The target is a NUDIX domain-containing protein from Bacillota, and the sequence used here may cover just one of its domains.

Target sequence: MQGYNVLMIYNSDMDRLLMCMRLKEPYKGLRNLVGGKIEPGESGMDAAYRELYEETNISRDQITLRHLMDFKYYYQDCYVEVYAGKLNGDVEVAGDENELYWSDLNQDFFDMALFAGEGNIGHMIEQVKMSGVLN

Starting sequence of the 75-residue minibinder: MLEELLEEIEKEVIEKKGEKVNKNELKGLIAVLRIIIEKYGIESLEKRKPLLPAMPAFNNEEYVDSIIKRFKELE

Folding the sequences together gives this model.
Amino acid sequence: MQGYNVLMIYNSDMDRLLMCMRLKEPYKGLRNLVGGKIEPGESGMDAAYRELYEETNISRDQITLRHLMDFKYYYQDCYVEVYAGKLNGDVEVAGDENELYWSDLNQDFFDMALFAGEGNIGHMIEQVKMSGVLN
Amino acid sequence: MLEELLEEIEKEVIEKKGEKVNKNELKGLIAVLRIIIEKYGIESLEKRKPLLPAMPAFNNEEYVDSIIKRFKELE
Repeated sequence: MQGYNVLMIYNSDMDRLLMCMRLKEPYKGLRNLVGGKIEPGESGMDAAYRELYEETNISRDQITLRHLMDFKYYYQDCYVEVYAGKLNGDVEVAGDENELYWSDLNQDFFDMALFAGEGNIGHMIEQVKMSGVLN
Repeated sequence: MLEELLEEIEKEVIEKKGEKVNKNELKGLIAVLRIIIEKYGIESLEKRKPLLPAMPAFNNEEYVDSIIKRFKELE
């Protein structure tokens, strides 16, 4: 079963969420969160920090990641580990595969016409709020 | 009524899973179901099925199918 991660990166003020515009499948043309494959022999946390750095240039000393939740897609035989974190301070982000941007949180993250994941981004945002994991 | 069914589902998952259930995750999932249904209607749940079976609290595609059917019967 192939593992993937999804990374919910908030700015230090917790009023912006780091997102990307997908330039490749899956979800080409939709707004998404950064993330990628968990490699064989790699811990989930190590994979989360590695993918974060590769996708955004954010390093381990700039953020503390917390495991939020997992998803398992039985028919696709894959799973997703969700991590969330709040940046310690302002950082310059840089992506090489996807266009990164800071999204405000006053949007309908359940809108399938704009956001990847069939409402899952909205779900994950709600879970961050309910869990208090970044408080 | 929608709220009654949501309460029944929450109780069913707690009874089935016992102490294994993450109650905060379950409460969040129930809140999200309410948001989706109120904003987009019960009919939108079919398009969003990949979301629901992946949730640890539900843990079961058959259960997800059954609750979507129960929501549809409220109409």

The site on the target spans a strand and adjoining helix from Met69 to Tyr75, a loop bearing Asp108, Phe110 and Met112, and a helix presenting Asn120, His123, Glu126 and Gln127. The binder meets it with helices 2 and 3, the following loop and the beginning of helix 4.

Nothing here has been measured: every structure and every effect on binding is a model's prediction. Each variant makes several replacements in the current lead, initially the starting design, and is compared with that lead.

## Variant 1: V32R/K47L/P56K

In binder helix 2, Val32 sits against the target's Phe110, His123 and Glu126. Lys47 in helix 3 touches target Met112, and Pro56 in the loop touches target Asp70. Computed for V32R/K47L/P56K: far weaker binding to the target. The model cannot place the binder reliably, so the starting design stays. Arginine may be too long and polar for valine's partly aromatic niche, though any of the three replacements could be responsible.

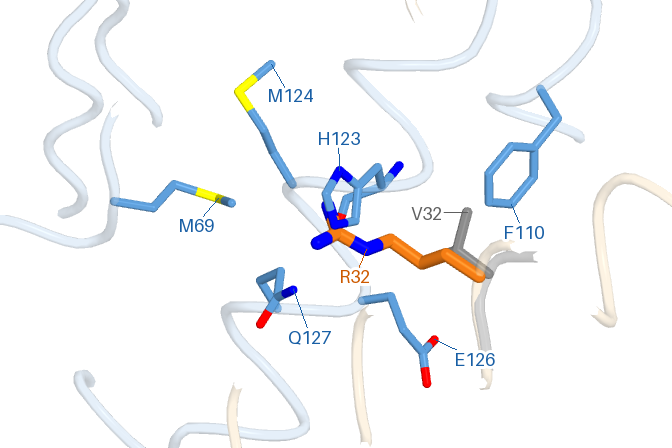
V32R overlaid on the earlier pose, with the old side chain gray, the new one orange, and target residues including Phe110, His123 and Glu126 blue. Throughout, dashed lines are the polar contacts of just the one model drawn; the description keeps to bonds found in a majority of the models.

## Variant 2: L29F/Y40Q

Both positions lie in helix 2, where Leu29 grazes target His123 and Gln127, while Tyr40 hydrogen-bonds to target Asp108 and leans on Phe110. Given L29F/Y40Q, the model would expect binding that is greatly diminished. No dependable pose emerges. Glutamine can form hydrogen bonds, but probably cannot replace an aromatic ring beside Phe110.

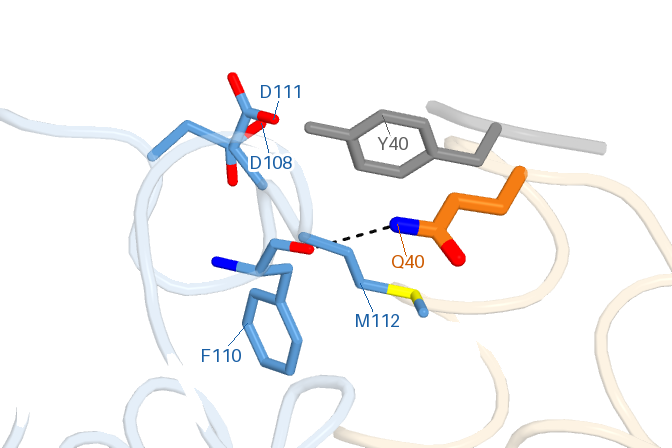
Y40Q beside target Asp108 and Phe110.

## Variant 3: K47A/L51Q/M55V

From helix 3, Lys47 contacts target Met112 and Leu51 contacts target Asn120 and His123. The binder loop's Met55 rests on target Phe71 and His123. Seemingly, this variant's predicted affinity is far lower than the current lead's. Its placement is uncertain, perhaps because too much nonpolar surface disappears at once.

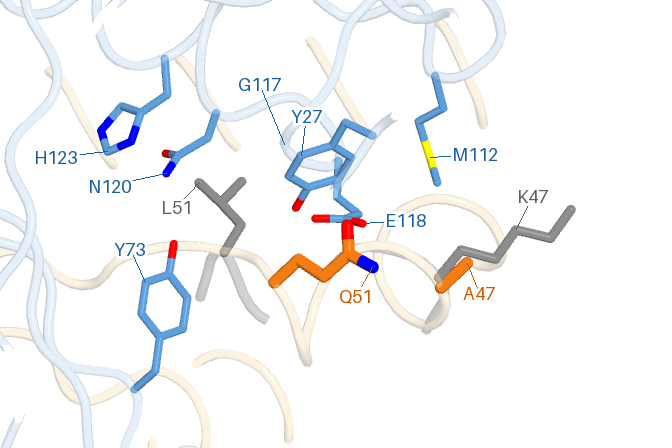
L51Q and K47A overlaid on the earlier pose, near target Met112, Asn120 and His123.

## Variant 4: K39E/R48N

Lys39 in helix 2 forms a salt bridge with target Asp108. Arg48 in helix 3 hydrogen-bonds to the backbone of target Phe110 and lies against Met112. Computed for K39E/R48N: much weaker binding, with no trustworthy pose. Glutamate would be expected to repel Asp108, and asparagine probably cannot reach the target backbone.

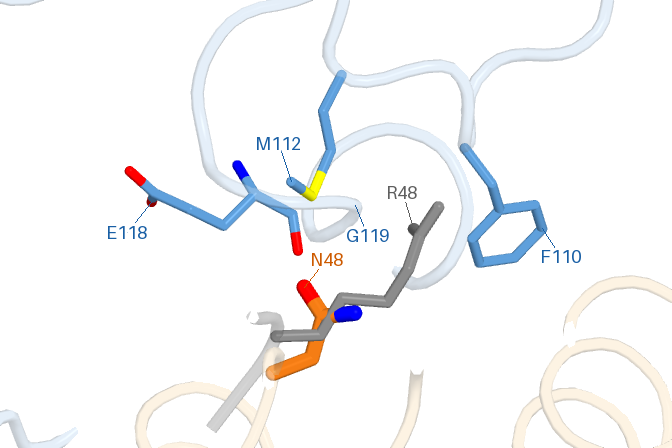
R48N with target Phe110, Met112 and Glu118.

## Variant 5: A31R/L51M

Ala31 in helix 2 has no consistent partner, while Leu51 in helix 3 touches target Asn120 and His123. Given A31R/L51M, the model would expect binding that is improved, and this variant becomes the current lead.

Arg31 forms a salt bridge with target Glu126, and Met51 keeps leucine's contacts while adding target Gly119. The gain may come from the new charge pair, from flexible methionine fitting the surface more closely, or from both.

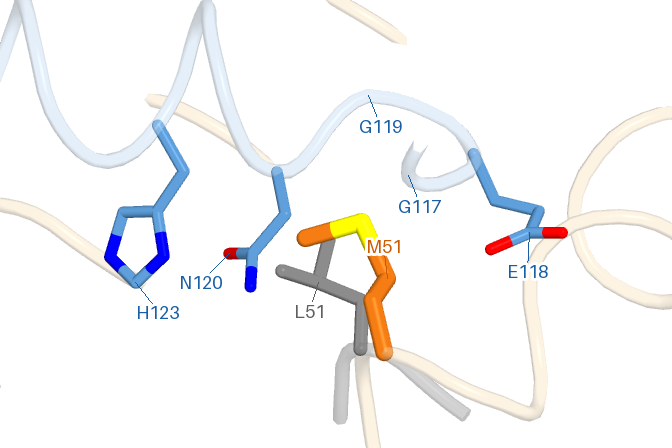
L51M with target Gly119, Asn120 and His123.

## Variant 6: N24E/Y40A/R48Y

Asn24 in helix 2 skims target Gln127 and Met130, and Tyr40 engages target Asp108 and Phe110. In this lead, Arg48 hydrogen-bonds to the target backbone at both Phe110 and Glu118. The variant's modelled affinity appears far lower, and its pose is unresolved. Alanine removes the ring and hydroxyl at position 40, while tyrosine at 48 lacks arginine's multiple hydrogen-bond donors, so two holds on the target loop probably go together.

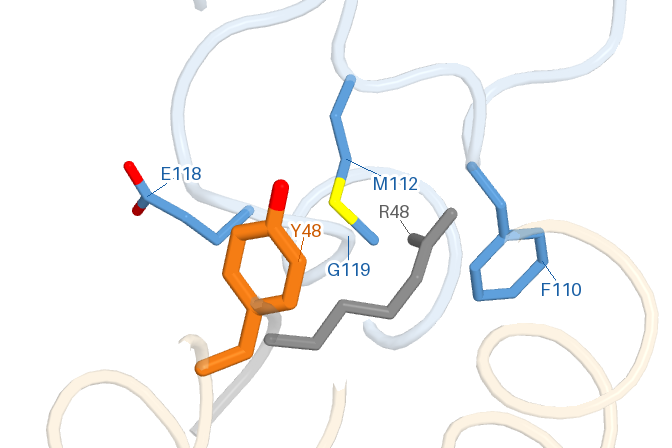
R48Y near target Phe110, Met112 and Glu118.

## Variant 7: E25Q/Y40T/A54L

Glu25 in helix 2 touches target Met69 and bonds through its backbone to Gln127. Tyr40 meets target Asp108 and Phe110. Ala54 in helix 3 shares a backbone hydrogen bond with target Lys72 and contacts Tyr73. Computed for E25Q/Y40T/A54L: far weaker binding.

The binder shifts. Gln25 keeps only the backbone bond, Thr40 merely brushes target Met112, and Leu54 lies on target Lys72 and Tyr74. Some contacts form elsewhere, but binder Val32, Ile36 and Lys39 lose their packing against target Glu126, Phe110 and Asp108, respectively. Losing tyrosine's ring, possibly compounded by leucine's bulk, seems to unseat helix 2.

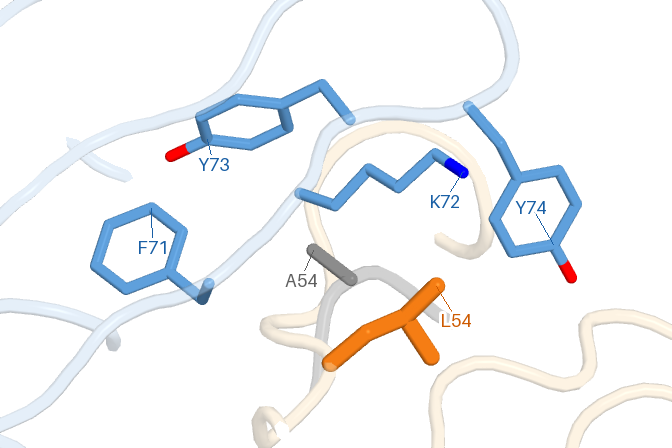
A54L beside target Lys72, Tyr73 and Tyr74.

## Variant 8: P56L/E61Y

Pro56 in the loop now only grazes target Asp70, while Glu61 in helix 4 touches and hydrogen-bonds to target Tyr75. Given P56L/E61Y, the model would expect binding that is essentially unaltered, so the lead stays.

Leu56 finds no steady partner, and Tyr61 contacts Tyr75 without the hydrogen bond. Ala54 also loses its backbone bond to target Lys72, and Met55 its contact with target Phe71. This side of the interface apparently tolerates some loosening.

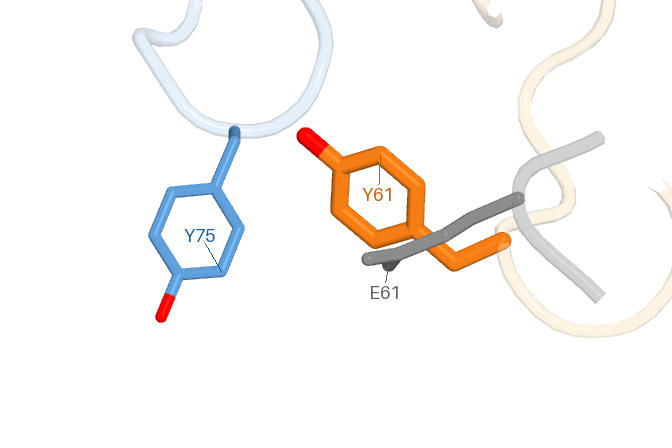
E61Y next to target Tyr75.

## Variant 9: G28E/R48I

Gly28 in helix 2 lies just within reach of target Gln127 and Met130, and Arg48 bonds to the backbone of target Phe110 and Glu118. Seemingly, the G28E/R48I variant's predicted affinity is much lower than the lead's. The model settles on no clear arrangement. Isoleucine's side chain cannot donate hydrogen bonds, and glutamate may crowd a spot where glycine needs little room.

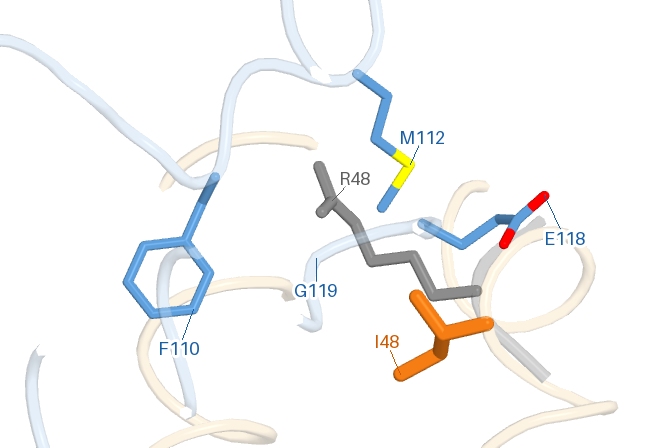
R48I with target Phe110, Met112 and Glu118.

## Variant 10: Y40F/R48E/N59Q

Tyr40 hydrogen-bonds to target Asp108, Arg48 to the target loop's backbone, and Asn59, in the binder loop, to target Tyr74. Computed for Y40F/R48E/N59Q: far weaker binding, without a reliable pose. Phenylalanine keeps the ring but drops the hydroxyl, and glutamate brings negative charge toward backbone oxygens that favor a donor. Either could undermine the hold on the target loop.

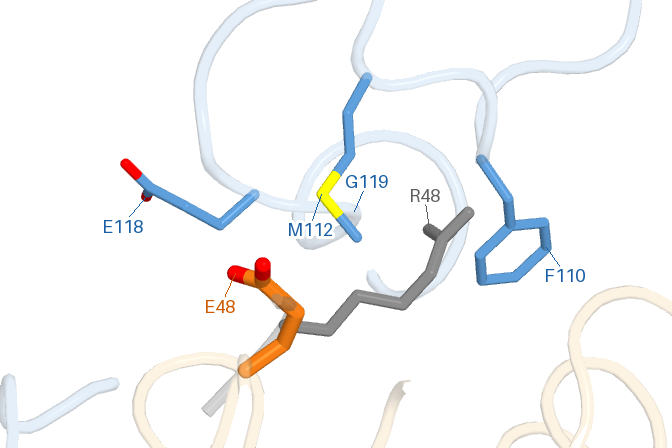
R48E near target Phe110, Glu118 and Gly119.

## Variant 11: M55Q/N59Q

In the binder loop, Met55 rests against target Phe71 and His123, and Asn59 touches and hydrogen-bonds to target Tyr74. Given M55Q/N59Q, the model would expect improved binding, and both replacements are carried forward.

Gln55 retains the Phe71 contact and hydrogen-bonds to target Asn120 and His123, while Gln59 bonds to Tyr74 through its own backbone. In helix 2, Asn24, Glu25 and Leu29 gain contacts with target Met130, Gln127 and His123, respectively. Glutamine plausibly suits position 55 by serving polar neighbors at roughly methionine's size, though its effect is not isolated.

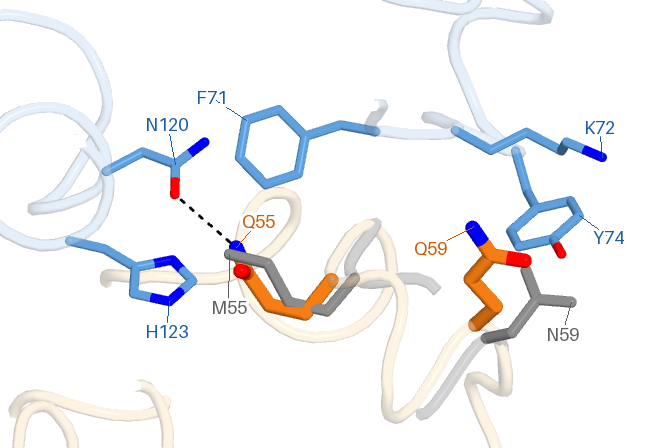
M55Q and N59Q with target Phe71, Tyr74, Asn120 and His123.

## Variant 12: G28E/R48I

This pair returns on the new lead, where Gly28 lightly touches target His123, Glu126, Gln127 and Met130, and Arg48 still bridges target Phe110 and Glu118. The variant's computed affinity again appears far lower, with no credible pose. The added hydrogen bonds at position 55 apparently cannot make up for these replacements.

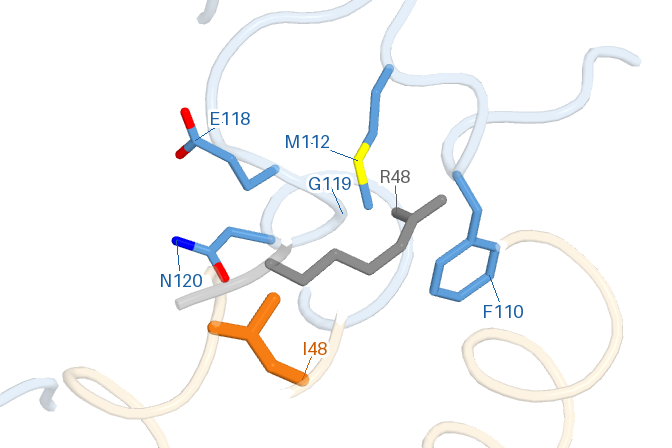
R48I among target Phe110, Met112, Glu118 and Asn120.

## Variant 13: P50F/E61Q

Pro50 in helix 3 makes glancing contact with target Tyr73, and Glu61 hydrogen-bonds to target Tyr75. Computed for P50F/E61Q: about the same binding, so neither replacement is kept.

Phe50 nestles against target Tyr73, Gln76 and Glu118, and the binder backbone at positions 49 to 51 hydrogen-bonds to Glu118. However, Gln61 touches Tyr75 without bonding, and Pro56 loses its contact with target Phe71. Gains and losses may cancel: a richer set of contacts need not improve the prediction.

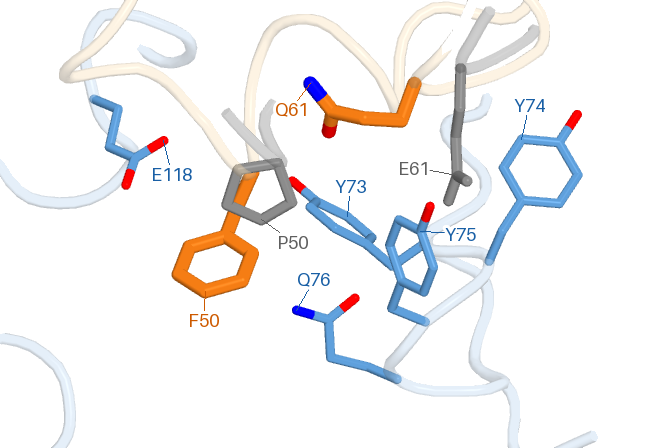
P50F and E61Q with target Tyr73, Tyr75, Gln76 and Glu118.

## Variant 14: Y40N/N60S

Tyr40 hydrogen-bonds to target Asp108 and also contacts Phe110 and Asp111, whereas the binder loop's Asn60 hardly reaches target Tyr74. Given Y40N/N60S, the model would expect binding that is sharply diminished.

Asn40 only skims Phe110, Ser60 has no stable contact, and binder Asn24, Glu25 and Pro56 lose contacts too. Since Asn60 makes so little contact, the likelier cause is that asparagine is too small to stand in for tyrosine.

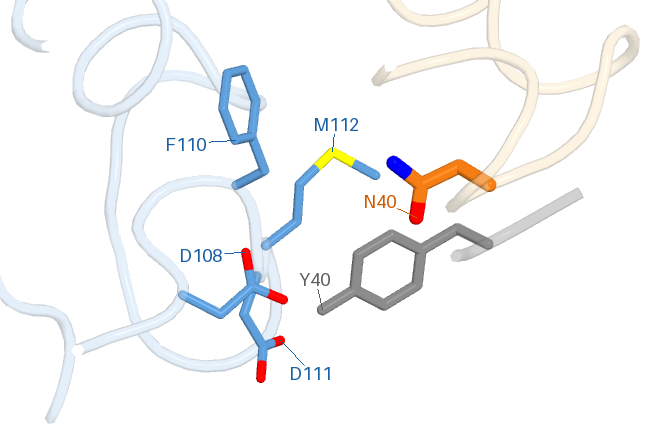
Y40N beside target Asp108, Phe110 and Asp111.

## Variant 15: K39A/P56N

Lys39 pairs with target Asp108, and Pro56 in this lead rests on target Met69 and Phe71. Seemingly, the variant's predicted affinity is far lower than the lead's.

Neither new residue holds a contact, and binder Asn24 and Glu25 lose interactions as well. The missing salt bridge is a plausible cause, since variant 8 tolerates a change at position 56. Proline is more engaged here than in that earlier lead, however, so its loss may also matter.

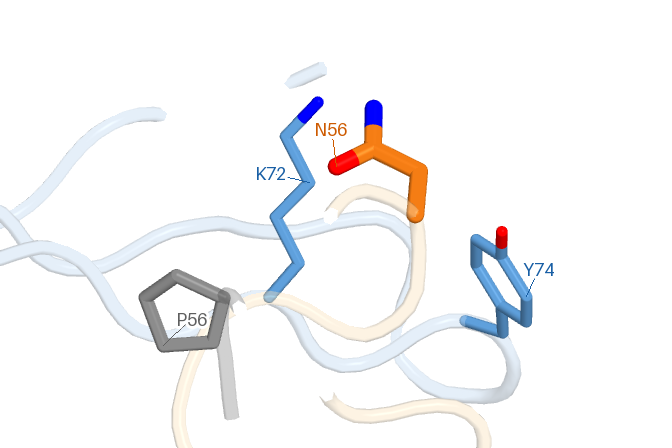
P56N near target Lys72 and Tyr74, with the old binder overlaid on the new pose.

## Variant 16: I42V/P50K/P53V

All three positions belong to helix 3. Ile42 has no regular target contact, Pro50 grazes target Tyr73, and Pro53 grazes target Lys72 and Tyr74. Computed for I42V/P50K/P53V: tighter binding, making this the current lead.

Lys50 now lies against Tyr73, Val53 brushes Lys72, Val42 remains out of contact, and Tyr40 loses its contact with target Asp111. These small changes do not explain the gain. Replacing two prolines, which lack a backbone hydrogen-bond donor, might steady the helix.

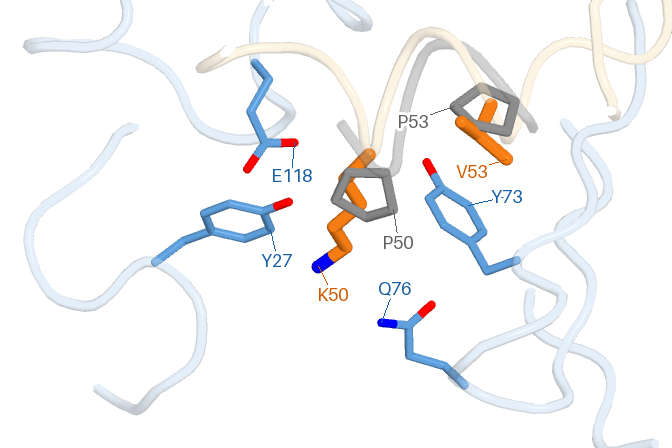
P50K and P53V with target Tyr27, Tyr73, Gln76 and Glu118.

## Variant 17: R48N/M51F

Arg48 bonds to the backbone of target Phe110 and Glu118, and Met51, a helical turn away, now contacts target Glu118 and Asn120. Given R48N/M51F, the model would expect greatly diminished binding.

Asn48 scarcely reaches the target loop and makes neither bond. Phe51 touches target Asn120 and His123, but Gln55 loses its bond to Asn120, and binder Glu25 and Leu29 shed contacts. The shorter side chain at 48 probably releases the loop, while the rigid ring may disturb its neighbors.

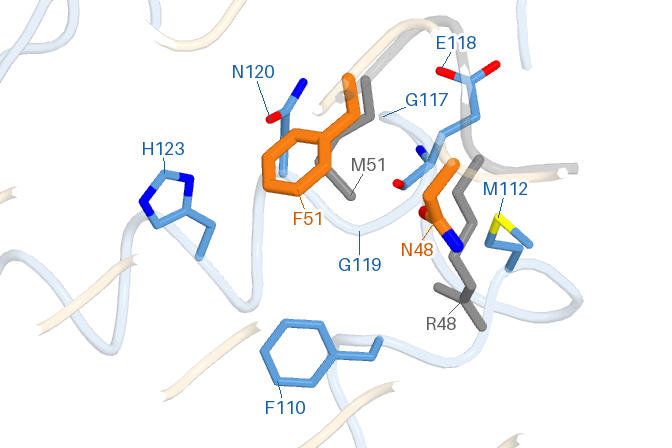
M51F and R48N among target Phe110, Glu118, Asn120 and His123.

## Variant 18: Q55Y/E61N

Gln55 touches target Phe71 and hydrogen-bonds to Asn120 and His123, while Glu61 bonds to target Tyr75. This variant's modelled affinity appears lower than the lead's.

Tyr55 preserves glutamine's interactions and adds packing against His123, and binder Ile35 gains contact with target Glu126. Asn61 touches Tyr75 without a hydrogen bond. The contacts offer no clear explanation, but because variants 8 and 13 tolerate losing that bond, tyrosine's bulk at 55 is a reasonable suspect.

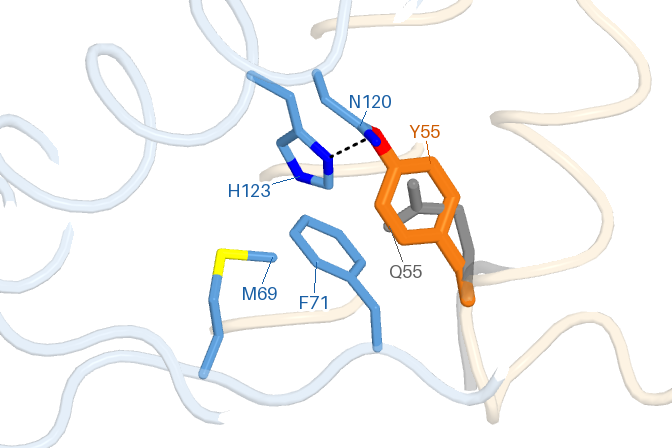
Q55Y with target Phe71, Asn120 and His123.

## Variant 19: K50N/V53E/E61D

In helix 3, Lys50 lies against target Tyr73 and Val53 skims target Lys72. In helix 4, Glu61 bonds to target Tyr75. Computed for K50N/V53E/E61D: essentially unaltered binding, so the lead is retained.

Asn50 keeps the Tyr73 contact, Glu53 only brushes target Lys72, Tyr74 and Tyr75, and the shorter Asp61 has no lasting contact. Neither a positive charge at 50 nor the hydrogen bond at 61 seems necessary.

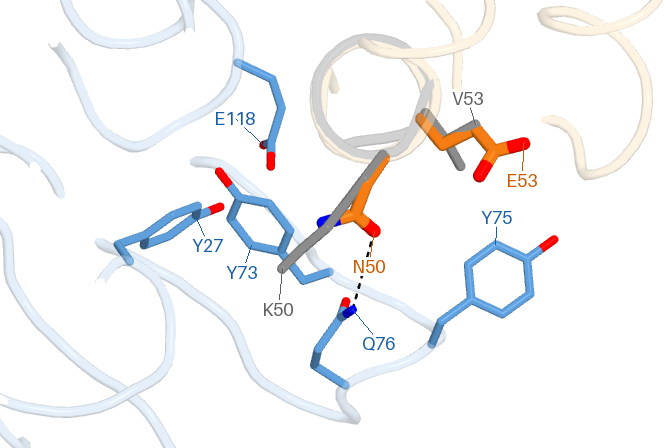
K50N and V53E near target Tyr73, Tyr75 and Gln76.

## The resulting design and what the target favors

The best design overall is variant 16, which carries A31R/I42V/P50K/L51M/P53V/M55Q/N59Q and is predicted to bind far better than the starting design.

Its sequence: MLEELLEEIEKEVIEKKGEKVNKNELKGLIRVLRIIIEKYGVESLEKRKKMLVAQPAFQNEEYVDSIIKRFKELE

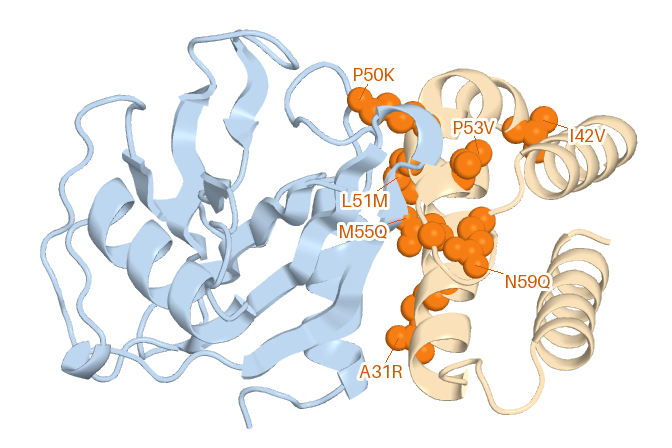
The whole final complex, with the target pale blue, the binder pale orange and side chains that differ from the start as orange spheres.

Above all, the predictions favor a firm hold on the target's loop residues. Binder Lys39 supplies a positive charge for target Asp108, Tyr40 offers a hydroxyl to Asp108 and a ring to Phe110, and Arg48 provides a long hydrogen-bond donor for the backbone of Phe110 and Glu118. Every variant that replaces one of these three fares far worse, although none changes it alone. Nonpolar binder residues Val32, Ile35 and Ile36 complete the packing around Phe110.

Along the target helix, the favored combination is arginine at binder position 31 opposite Glu126, flexible methionine at 51 beside Asn120, and slim, polar glutamine at 55 bonding to Asn120 and His123. Small Ala54 and Pro56 lie along the target strand. Binder positions 50, 53 and 61 accept varied side chains, and the best design has no proline at 50 or 53.

The predictions argue against shortening or reversing the charge of the residues that hold the target loop. More tentatively, since these replacements always come with others, they also discourage extra bulk at binder positions 28, 32 and 54, and aromatic rings at 29, 51 and 55.